The binder covers a broad surface on a histone deacetylase domain-containing protein from a Methanosarcinales archaeon: largely hydrophobic strands, the helices beside them, and loops bearing charged side chains. The binder itself is a 74-residue miniprotein of strands and loops.

The target sequence: MHTQEMGTLDVHSEWKDVKVLNPMAGNNKDYIKEIENYIHDIRYVDIVGVSAGFDSYKKDMGKKLTTFDFYLIGRLIKKFTKRMGHGRRFAILEGGYYLPDLGKNVLAFCQGFE

The starting binder: MIVFVESPEPRPVELRQDDDRVVIEIPERGIVFEFDRARVIPLEDDIALVPVAPRPGDPDDPAGRPRARLRRRP

Structure prediction before any mutation:
């Protein structure tokens, strides 16, 4: 087996047709822009998968994204896959340790993504 | 993390669900995503949101982390 068994989706770098974006930007606006720029140059995809880590929330360990940003990210991926002609997408809902807001952050992502 | 399965042209994608296990497969590419403790939520599109939640209170897996795998068939 060429995958890790730690419960998150892992991608091997030797697979040229499976690309991974881990946005590196230090603030929420540049984070979203990094995703937009990346998908701008993609010609075709079979499917997009999002490993959605809610610990990137401004009050969580990542200290970066607002609740609305989770909605925007979900929406952005939905629109991209529809532009590809099929809408094929999945998400893994992971992380998130700031419990008071976790539910609304997950809901926001799902509302954009569905 | 966002994963893109890029191709020169879109290929068929298959989705199946068996109990709490979901498999998304691209047979022409030999690419398989497998998710334990997952459900498909049907949407108007071909493939729906697959929320994967930890099982609460499992003493053998206290983190409750869902298992997801990406592999390539030989």
């Amino acid at each position: 087996m060429h995958t890790q068994e730690m419960g998150t989706l892992d991608v091997h770098s030797e697979w040229k047709d499976v690309k991974v974006l881990n946005p590196m930007a230090g603030n929420n606006k540049d984070y979203i822009k990094e995703i937009e720029n990346y998908i701008h140059d993609i010609r075709y995809v079979d499917i997009v998968g999002v490993s959605a880590g809610f610990d990137s929330y401004k009050k969580d360990m990542g200290k970066k994204l607002t609740t609305f940003d989770f909605y925007l990210i979900g929406r952005l991926i939905k629109k991209f896959t529809k532009r590809m002609g099929h809408g094929r997408r999945f998400a893994i809902l992971e992380g998130g340790y700031y419990l008071p807001d976790l539910g609304k952050n997950v809901l926001a992502f799902c509302q954009g993504f569905e | 993390m966002i994963v893109f399965v890029e191709s020169p042209e879109p290929r068929p994608v298959e989705l199946r669900q068996d109990d709490d296990r979901v498999v998304i497969e691209i047979p022409e590419r030999g690419i398989v995503f497998e998710f334990d403790r997952a459900r498909v939520i049907p949407l108007e599109d071909d493939i729906a949101l697959v929320p994967v939640a930890p099982r609460p209170g499992d003493p053998d897996d206290p983190a409750g982390r869902p298992r997801a795998r990406l592999r390539r068939r030989p």

Every structure here, and every gain, loss or tie in binding, is a computed estimate rather than a measurement. Each step mutates the best design so far and is compared with it.

## Step 1: F35A

Phe35, on the binder's fourth strand, rests against the target's Phe90 and Ile92. If the F35A variant were built, would it bind better than the starting design? Probably not; it is predicted to fall short. Alanine makes no lasting contact, presumably being too short to reach this hydrophobic patch. Phe35 stays.

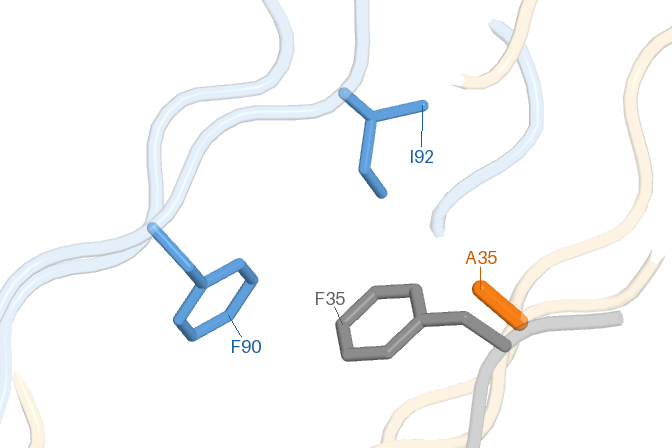
F35A beside target Phe90 and Ile92, with the old side chain gray, the new one orange and target residues blue. The close-ups each come from a single predicted structure, whose polar contacts are dashed; the description keeps to bonds found in a majority of the models.

## Step 2: F4Q

Phe4, on the binder's first strand, hydrogen-bonds to the backbone of target Lys19 and nestles among the target's Lys19, Tyr38, Ile39, Ile42, Val45, Val48 and Phe80. Does F4Q lose affinity? Yes, the predicted loss is large, and the binder can no longer be placed reliably. A polar amide is probably a poor substitute for a ring in this greasy pocket. We keep Phe4.

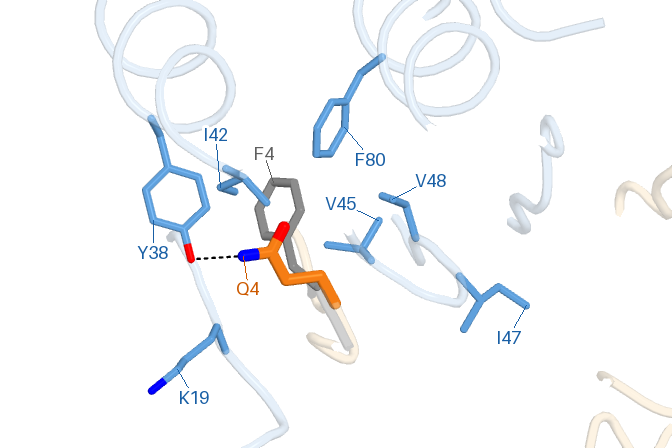
F4Q among target residues including Tyr38, Ile42, Val48 and Phe80.

## Step 3: L70K

Leu70, on the binder's seventh strand, touches the target's Leu9, Val11 and Trp15. Is L70K an improvement? No, computed binding regresses. Lysine keeps target Trp15 and forms a salt bridge with target Asp17, while binder Arg72 loses both partners. The new charge may simply displace an existing one while sacrificing hydrophobic contact. Leu70 remains.

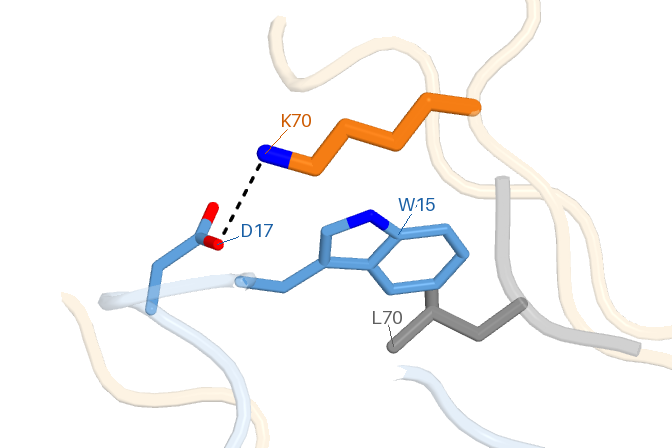
L70K near target Trp15 and Asp17, with the old binder laid onto the new pose.

## Step 4: R65H

Arg65, in a binder loop, only grazes the target's Thr8 and Tyr97. Would R65H, once made, outdo the best design so far? Probably not; they are predicted to be even. Histidine finds no steady partner, suggesting that neither residue contributes much here. The mutation is dropped.

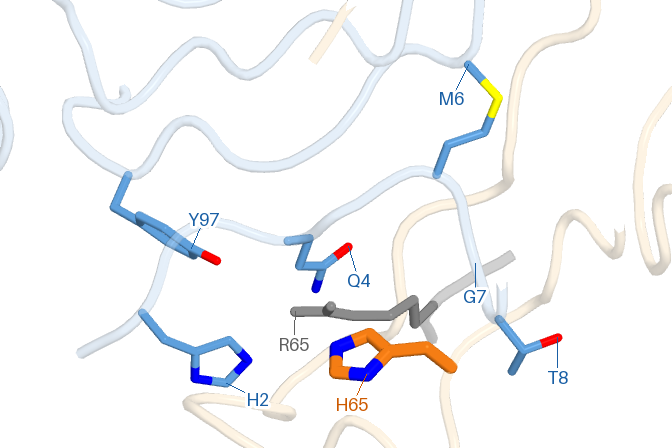
R65H with nearby target residues, including Thr8 and Tyr97.

## Step 5: V3F and E44D

On the binder's first strand, Val3 touches target Leu9 and pairs backbones with target Gly49. In a binder loop, Glu44 forms a salt bridge with target Lys82. Do V3F and E44D cost affinity? No, predicted affinity is preserved. Phe3 adds packing against the target's Val18, Val20 and Gly49, while the salt bridge passes from position 44 to binder Asp46, which releases target Arg88. Gains and losses may cancel, and neither mutation is kept.

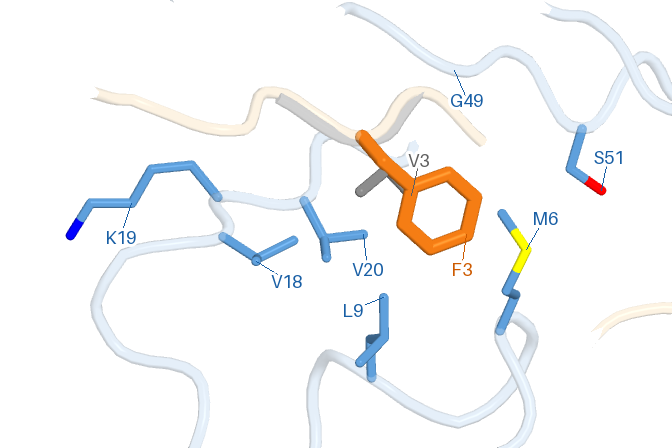
V3F among target residues including Leu9, Val18, Val20 and Gly49.

## Step 6: R11H

The binder's loop residue Arg11 hydrogen-bonds through its backbone to the target's Asp46 and Arg88, and leans on that aspartate. Does R11H improve binding? Yes, the prediction is an improvement. Histidine retains those contacts and adds a hydrogen bond to target Asp46, plausibly because its compact ring holds a donor near the carboxylate. R11H is carried forward.

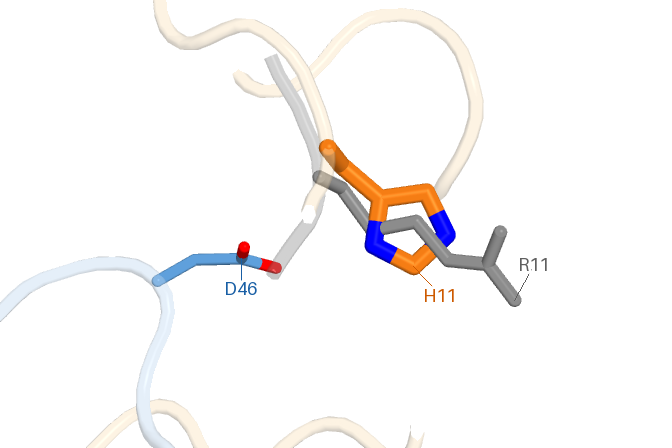
R11H beside target Asp46.

## Step 7: R29M

From another binder loop, Arg29 forms salt bridges with the target's Asp17 and Asp46. Suppose we made R29M: would it beat the best design so far? Probably not; weaker binding is expected. Methionine touches target Asp17 but cannot pair with either charge, which likely explains the loss. Arg29 stays.

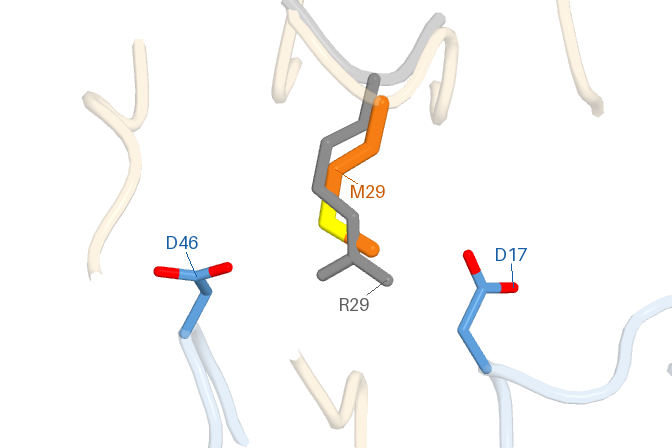
R29M with target Asp17 and Asp46.

## Step 8: L43K

Leu43, in a binder loop, lies against target Glu114. Does L43K give up affinity? No, modelled affinity holds. Lysine lies against the same glutamate without forming a salt bridge, so its charge apparently adds little. We stay with leucine.

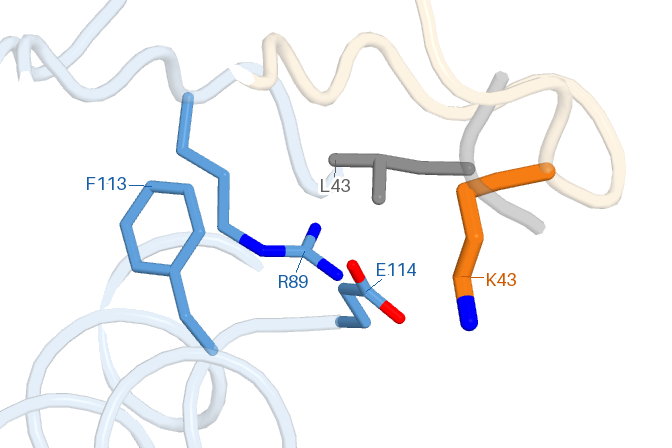
L43K near target Arg89, Phe113 and Glu114.

## Step 9: E44R and D46G

In that same binder loop, Glu44 now has no steady partner, while Asp46 forms a salt bridge with target Arg88. Do E44R and D46G together make a better binder? Yes, computed binding improves. Arg44 meets target Glu114, and Gly46 only brushes the surface. The binder's sixth strand rearranges, its Ile47 taking over from Val50 in pairing with the backbone of target Ala91. A less acidic, more flexible loop may permit this shift, though neither mutation can be credited alone. Both go forward.

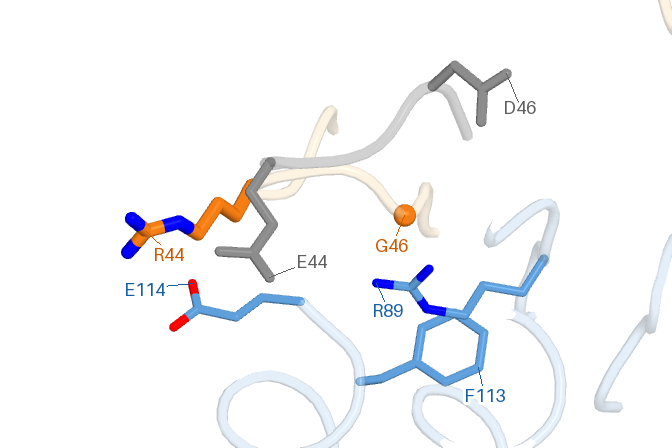
E44R and D46G near target Arg89, Phe113 and Glu114, with the old binder laid onto the new pose.

## Step 10: I24W

Ile24, on the binder's third strand, contacts target Phe90. If built, would I24W surpass the best design so far? Probably not; it is predicted to fall far short. Tryptophan also reaches the target's Ile47, Arg88 and Arg89, but binder Arg44 and Ala48 lose their hold on target Glu114 and Leu93. Its bulk may push neighbouring parts of the interface out of place. Ile24 remains.

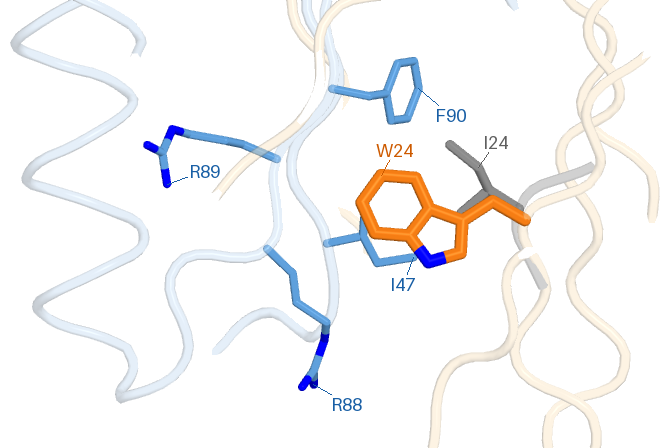
I24W against target Ile47, Arg88, Arg89 and Phe90.

## Step 11: F4Y and R65L

The binder's Phe4 fills its hydrophobic pocket, and its Arg65 now just skims target Glu5. Is affinity lost with F4Y and R65L? Yes, predicted affinity falls. Tyr4 hydrogen-bonds to target Tyr38 but loses the target's Ile39 and Phe80, and Leu65 makes no lasting contact. The hydroxyl may unseat the ring, although the two effects cannot be separated. Both mutations are dropped.

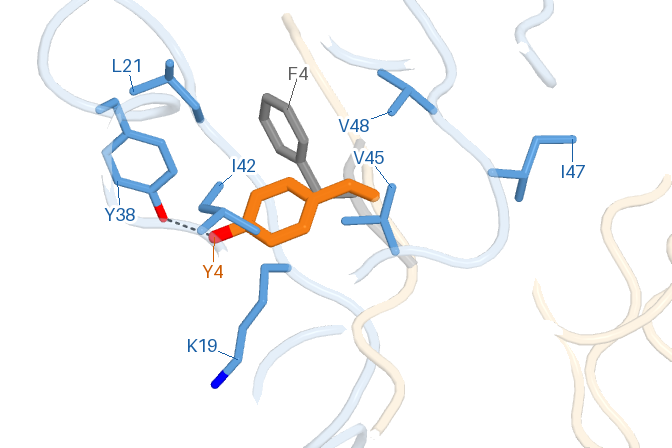
F4Y among target residues including Lys19, Tyr38, Ile42 and Val48.

## Step 12: R71K

Arg71, on the binder's seventh strand, scarcely reaches target Trp15. Is R71K an advance? No, modelled binding is neither better nor worse. Lysine keeps the charge and the glancing contact, so the target probably sees little difference. Arg71 stays.

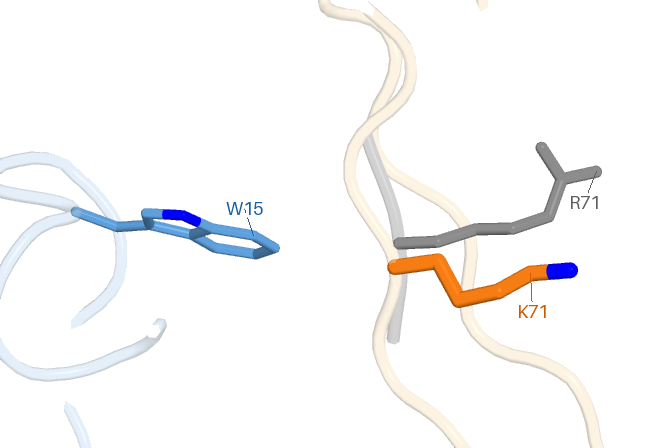
R71K near target Trp15.

## Step 13: A38M

Ala38, on the binder's fifth strand, has no regular contact with the target. Would A38M, if made, beat the best design so far? Most likely yes, by the prediction. Methionine reaches target Ile92, and binder Leu49 gains contact with target Phe90. The longer side chain seems to extend the packing over this hydrophobic patch. A38M is adopted.

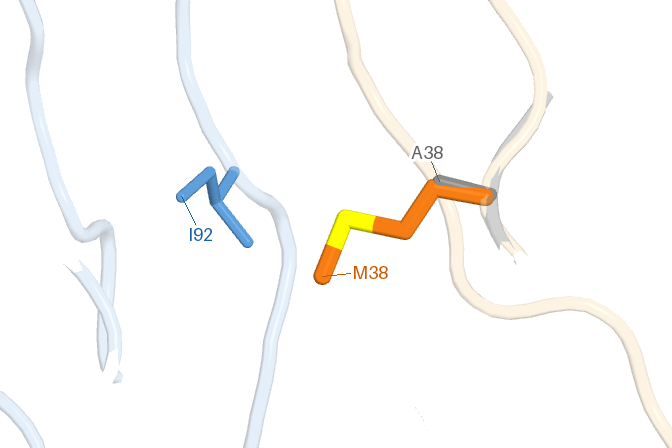
A38M beside target Ile92.

## Step 14: M38Y

The binder's Met38 now rests on target Ile92. Does M38Y sacrifice affinity? No, computed affinity is maintained. Tyrosine keeps that contact and hydrogen-bonds to target Glu94, while binder Asp45 and Gly46 lose backbone bonds to target Glu114. This may be an even trade, and we keep Met38.

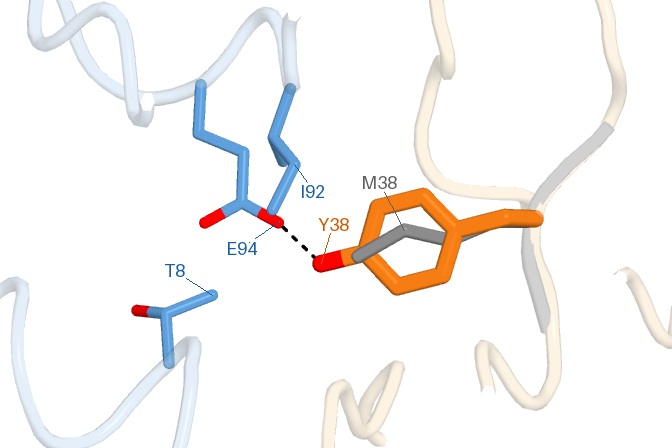
M38Y with target Thr8, Ile92 and Glu94.

## Step 15: S7Y and M38F

Ser7, in the loop after the binder's first strand, touches target Tyr44 and pairs with its backbone, while binder Met38 covers target Ile92. Do S7Y and M38F improve binding? No, a large regression is predicted. Tyr7 leaves its old partner for the target's Asp17 and Asp46, and binder His11 loses a hydrogen bond to the latter. Phe38 touches target Thr8 and Ile92. Since position 38 tolerates tyrosine, S7Y is the likelier cause, though it is not tested alone. Neither is kept.

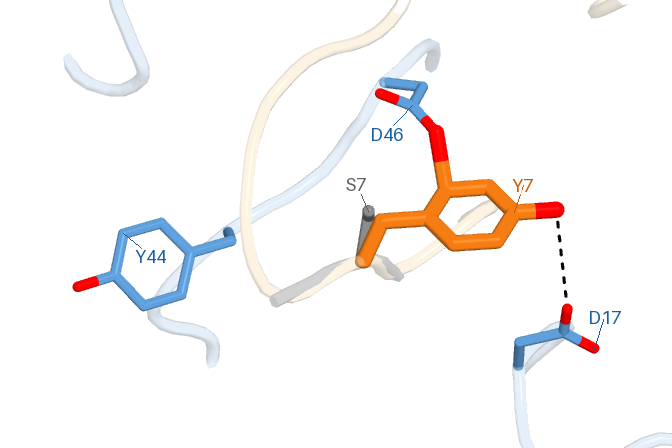
S7Y near target Asp17, Tyr44 and Asp46.

## Step 16: L49V

Leu49, on the binder's sixth strand, contacts the target's Phe90 and Ile92 and pairs backbones with target Ala91 and Leu93. Were L49V built, would it bind more tightly? Probably not; a tie is expected. Valine and binder Met38 both lose touch with target Ile92, but the backbone pairing and the contact with target Phe90 survive, perhaps because valine suits strands well. Leu49 remains.

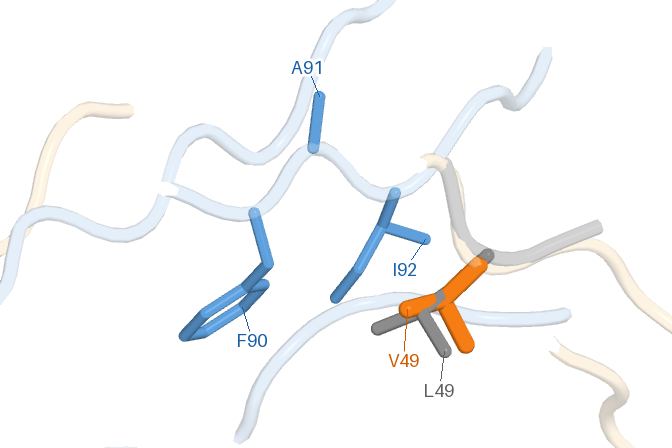
L49V beside target Phe90, Ala91 and Ile92.

## Step 17: E6K

Glu6, on the binder's first strand, bonds to the backbone of target Asp17 and lies along the target's Asp17, Lys19 and Ile42. Does E6K lower affinity? No, predicted affinity is about the same. Lysine keeps the backbone bond and most of the packing, suggesting that charge matters little here. Glu6 stays.

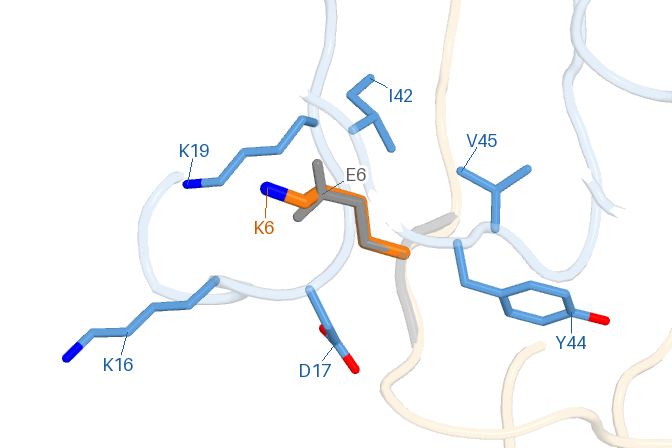
E6K among target residues including Asp17, Lys19 and Ile42.

## Step 18: H11L and L70V

The binder's His11 hydrogen-bonds to target Asp46, and its Leu70 rests on target Trp15. Are H11L and L70V an improvement? No, computed binding is far worse. Leu11 keeps the backbone bonds but loses histidine's extra bond and packing, while Val70 touches target Val11 and Trp15. Binder Asp45 and Gly46 also lose their backbone bonds to target Glu114. Depriving the target's aspartate of a polar partner plausibly hurts, but either mutation may contribute. Both are discarded.

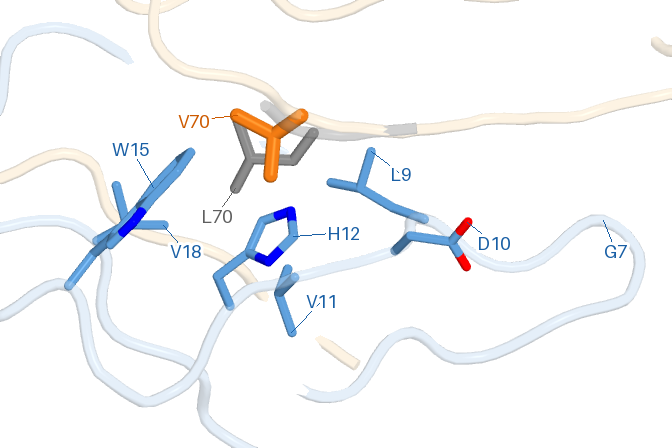
L70V among target residues including Leu9, Val11 and Trp15.

## Step 19: E6F and L49N

The binder's Glu6 pairs with the backbone of target Asp17, and its Leu49 with those of target Ala91 and Leu93. Do E6F and L49N lose affinity? Yes, the predicted loss is large. Phe6 keeps the old contacts and adds target Val45, but Asn49 disengages, and binder Arg39 and Ile41 take over its backbone partners. Asparagine, polar and poorly suited to strands, may upset the pairing, though E6F could share the blame. Neither goes forward.

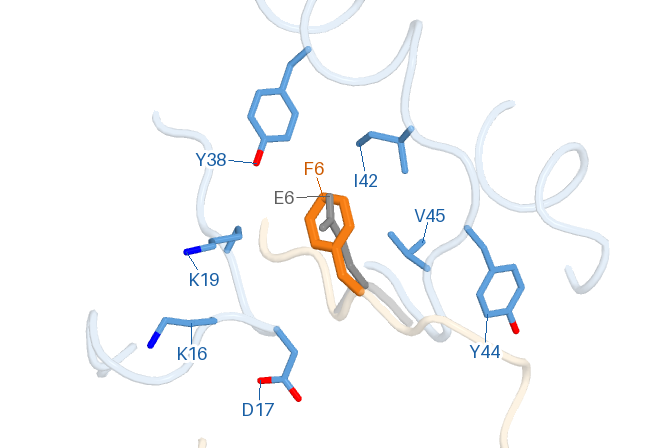
E6F among target residues including Asp17, Lys19, Ile42 and Val45.

## What the target wants

The best design overall comes from step 13 and carries R11H, A38M, E44R and D46G. Its interface is modelled with confidence, and it is predicted to bind far better than the starting design.

Its sequence: MIVFVESPEPHPVELRQDDDRVVIEIPERGIVFEFDRMRVIPLRDGIALVPVAPRPGDPDDPAGRPRARLRRRP

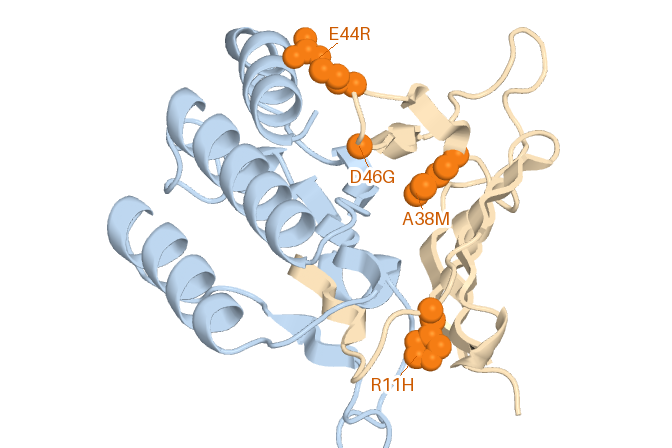
The final complex, with the target pale blue, the binder pale orange and side chains that differ from the start as orange spheres.

The predictions favor a binder that pairs backbones with the target along its first and sixth strands and supports that pairing with hydrophobic side chains. Binder position 4 does best with phenylalanine, in the pocket lined by the target's Tyr38, Ile39, Ile42 and Phe80. Over the target's Phe90 and Ile92, the favored binder residues are phenylalanine at 35, a modest isoleucine at 24, leucine or valine at 49, and something with reach at 38, such as methionine or tyrosine.

Opposite the target's acidic Asp17 and Asp46, the predictions favor polar partners on the binder: arginine at 29 for salt bridges and histidine at 11 for hydrogen bonding. They also prefer binder Arg44 and Gly46, as a pair, near target Glu114, and leucine over lysine at binder position 70, beside target Trp15.

They argue against polar groups at the binder's hydrophobic anchors, shrinking its Phe35, removing the charge at 29, and adding bulk at 24 or probably at 7. The substitutions tried singly at binder positions 6, 43, 65 and 71 make little computed difference. Touching more of the target is not enough: the predicted gains appear to come from side chains that suit the local chemistry and leave room for the backbones to pair.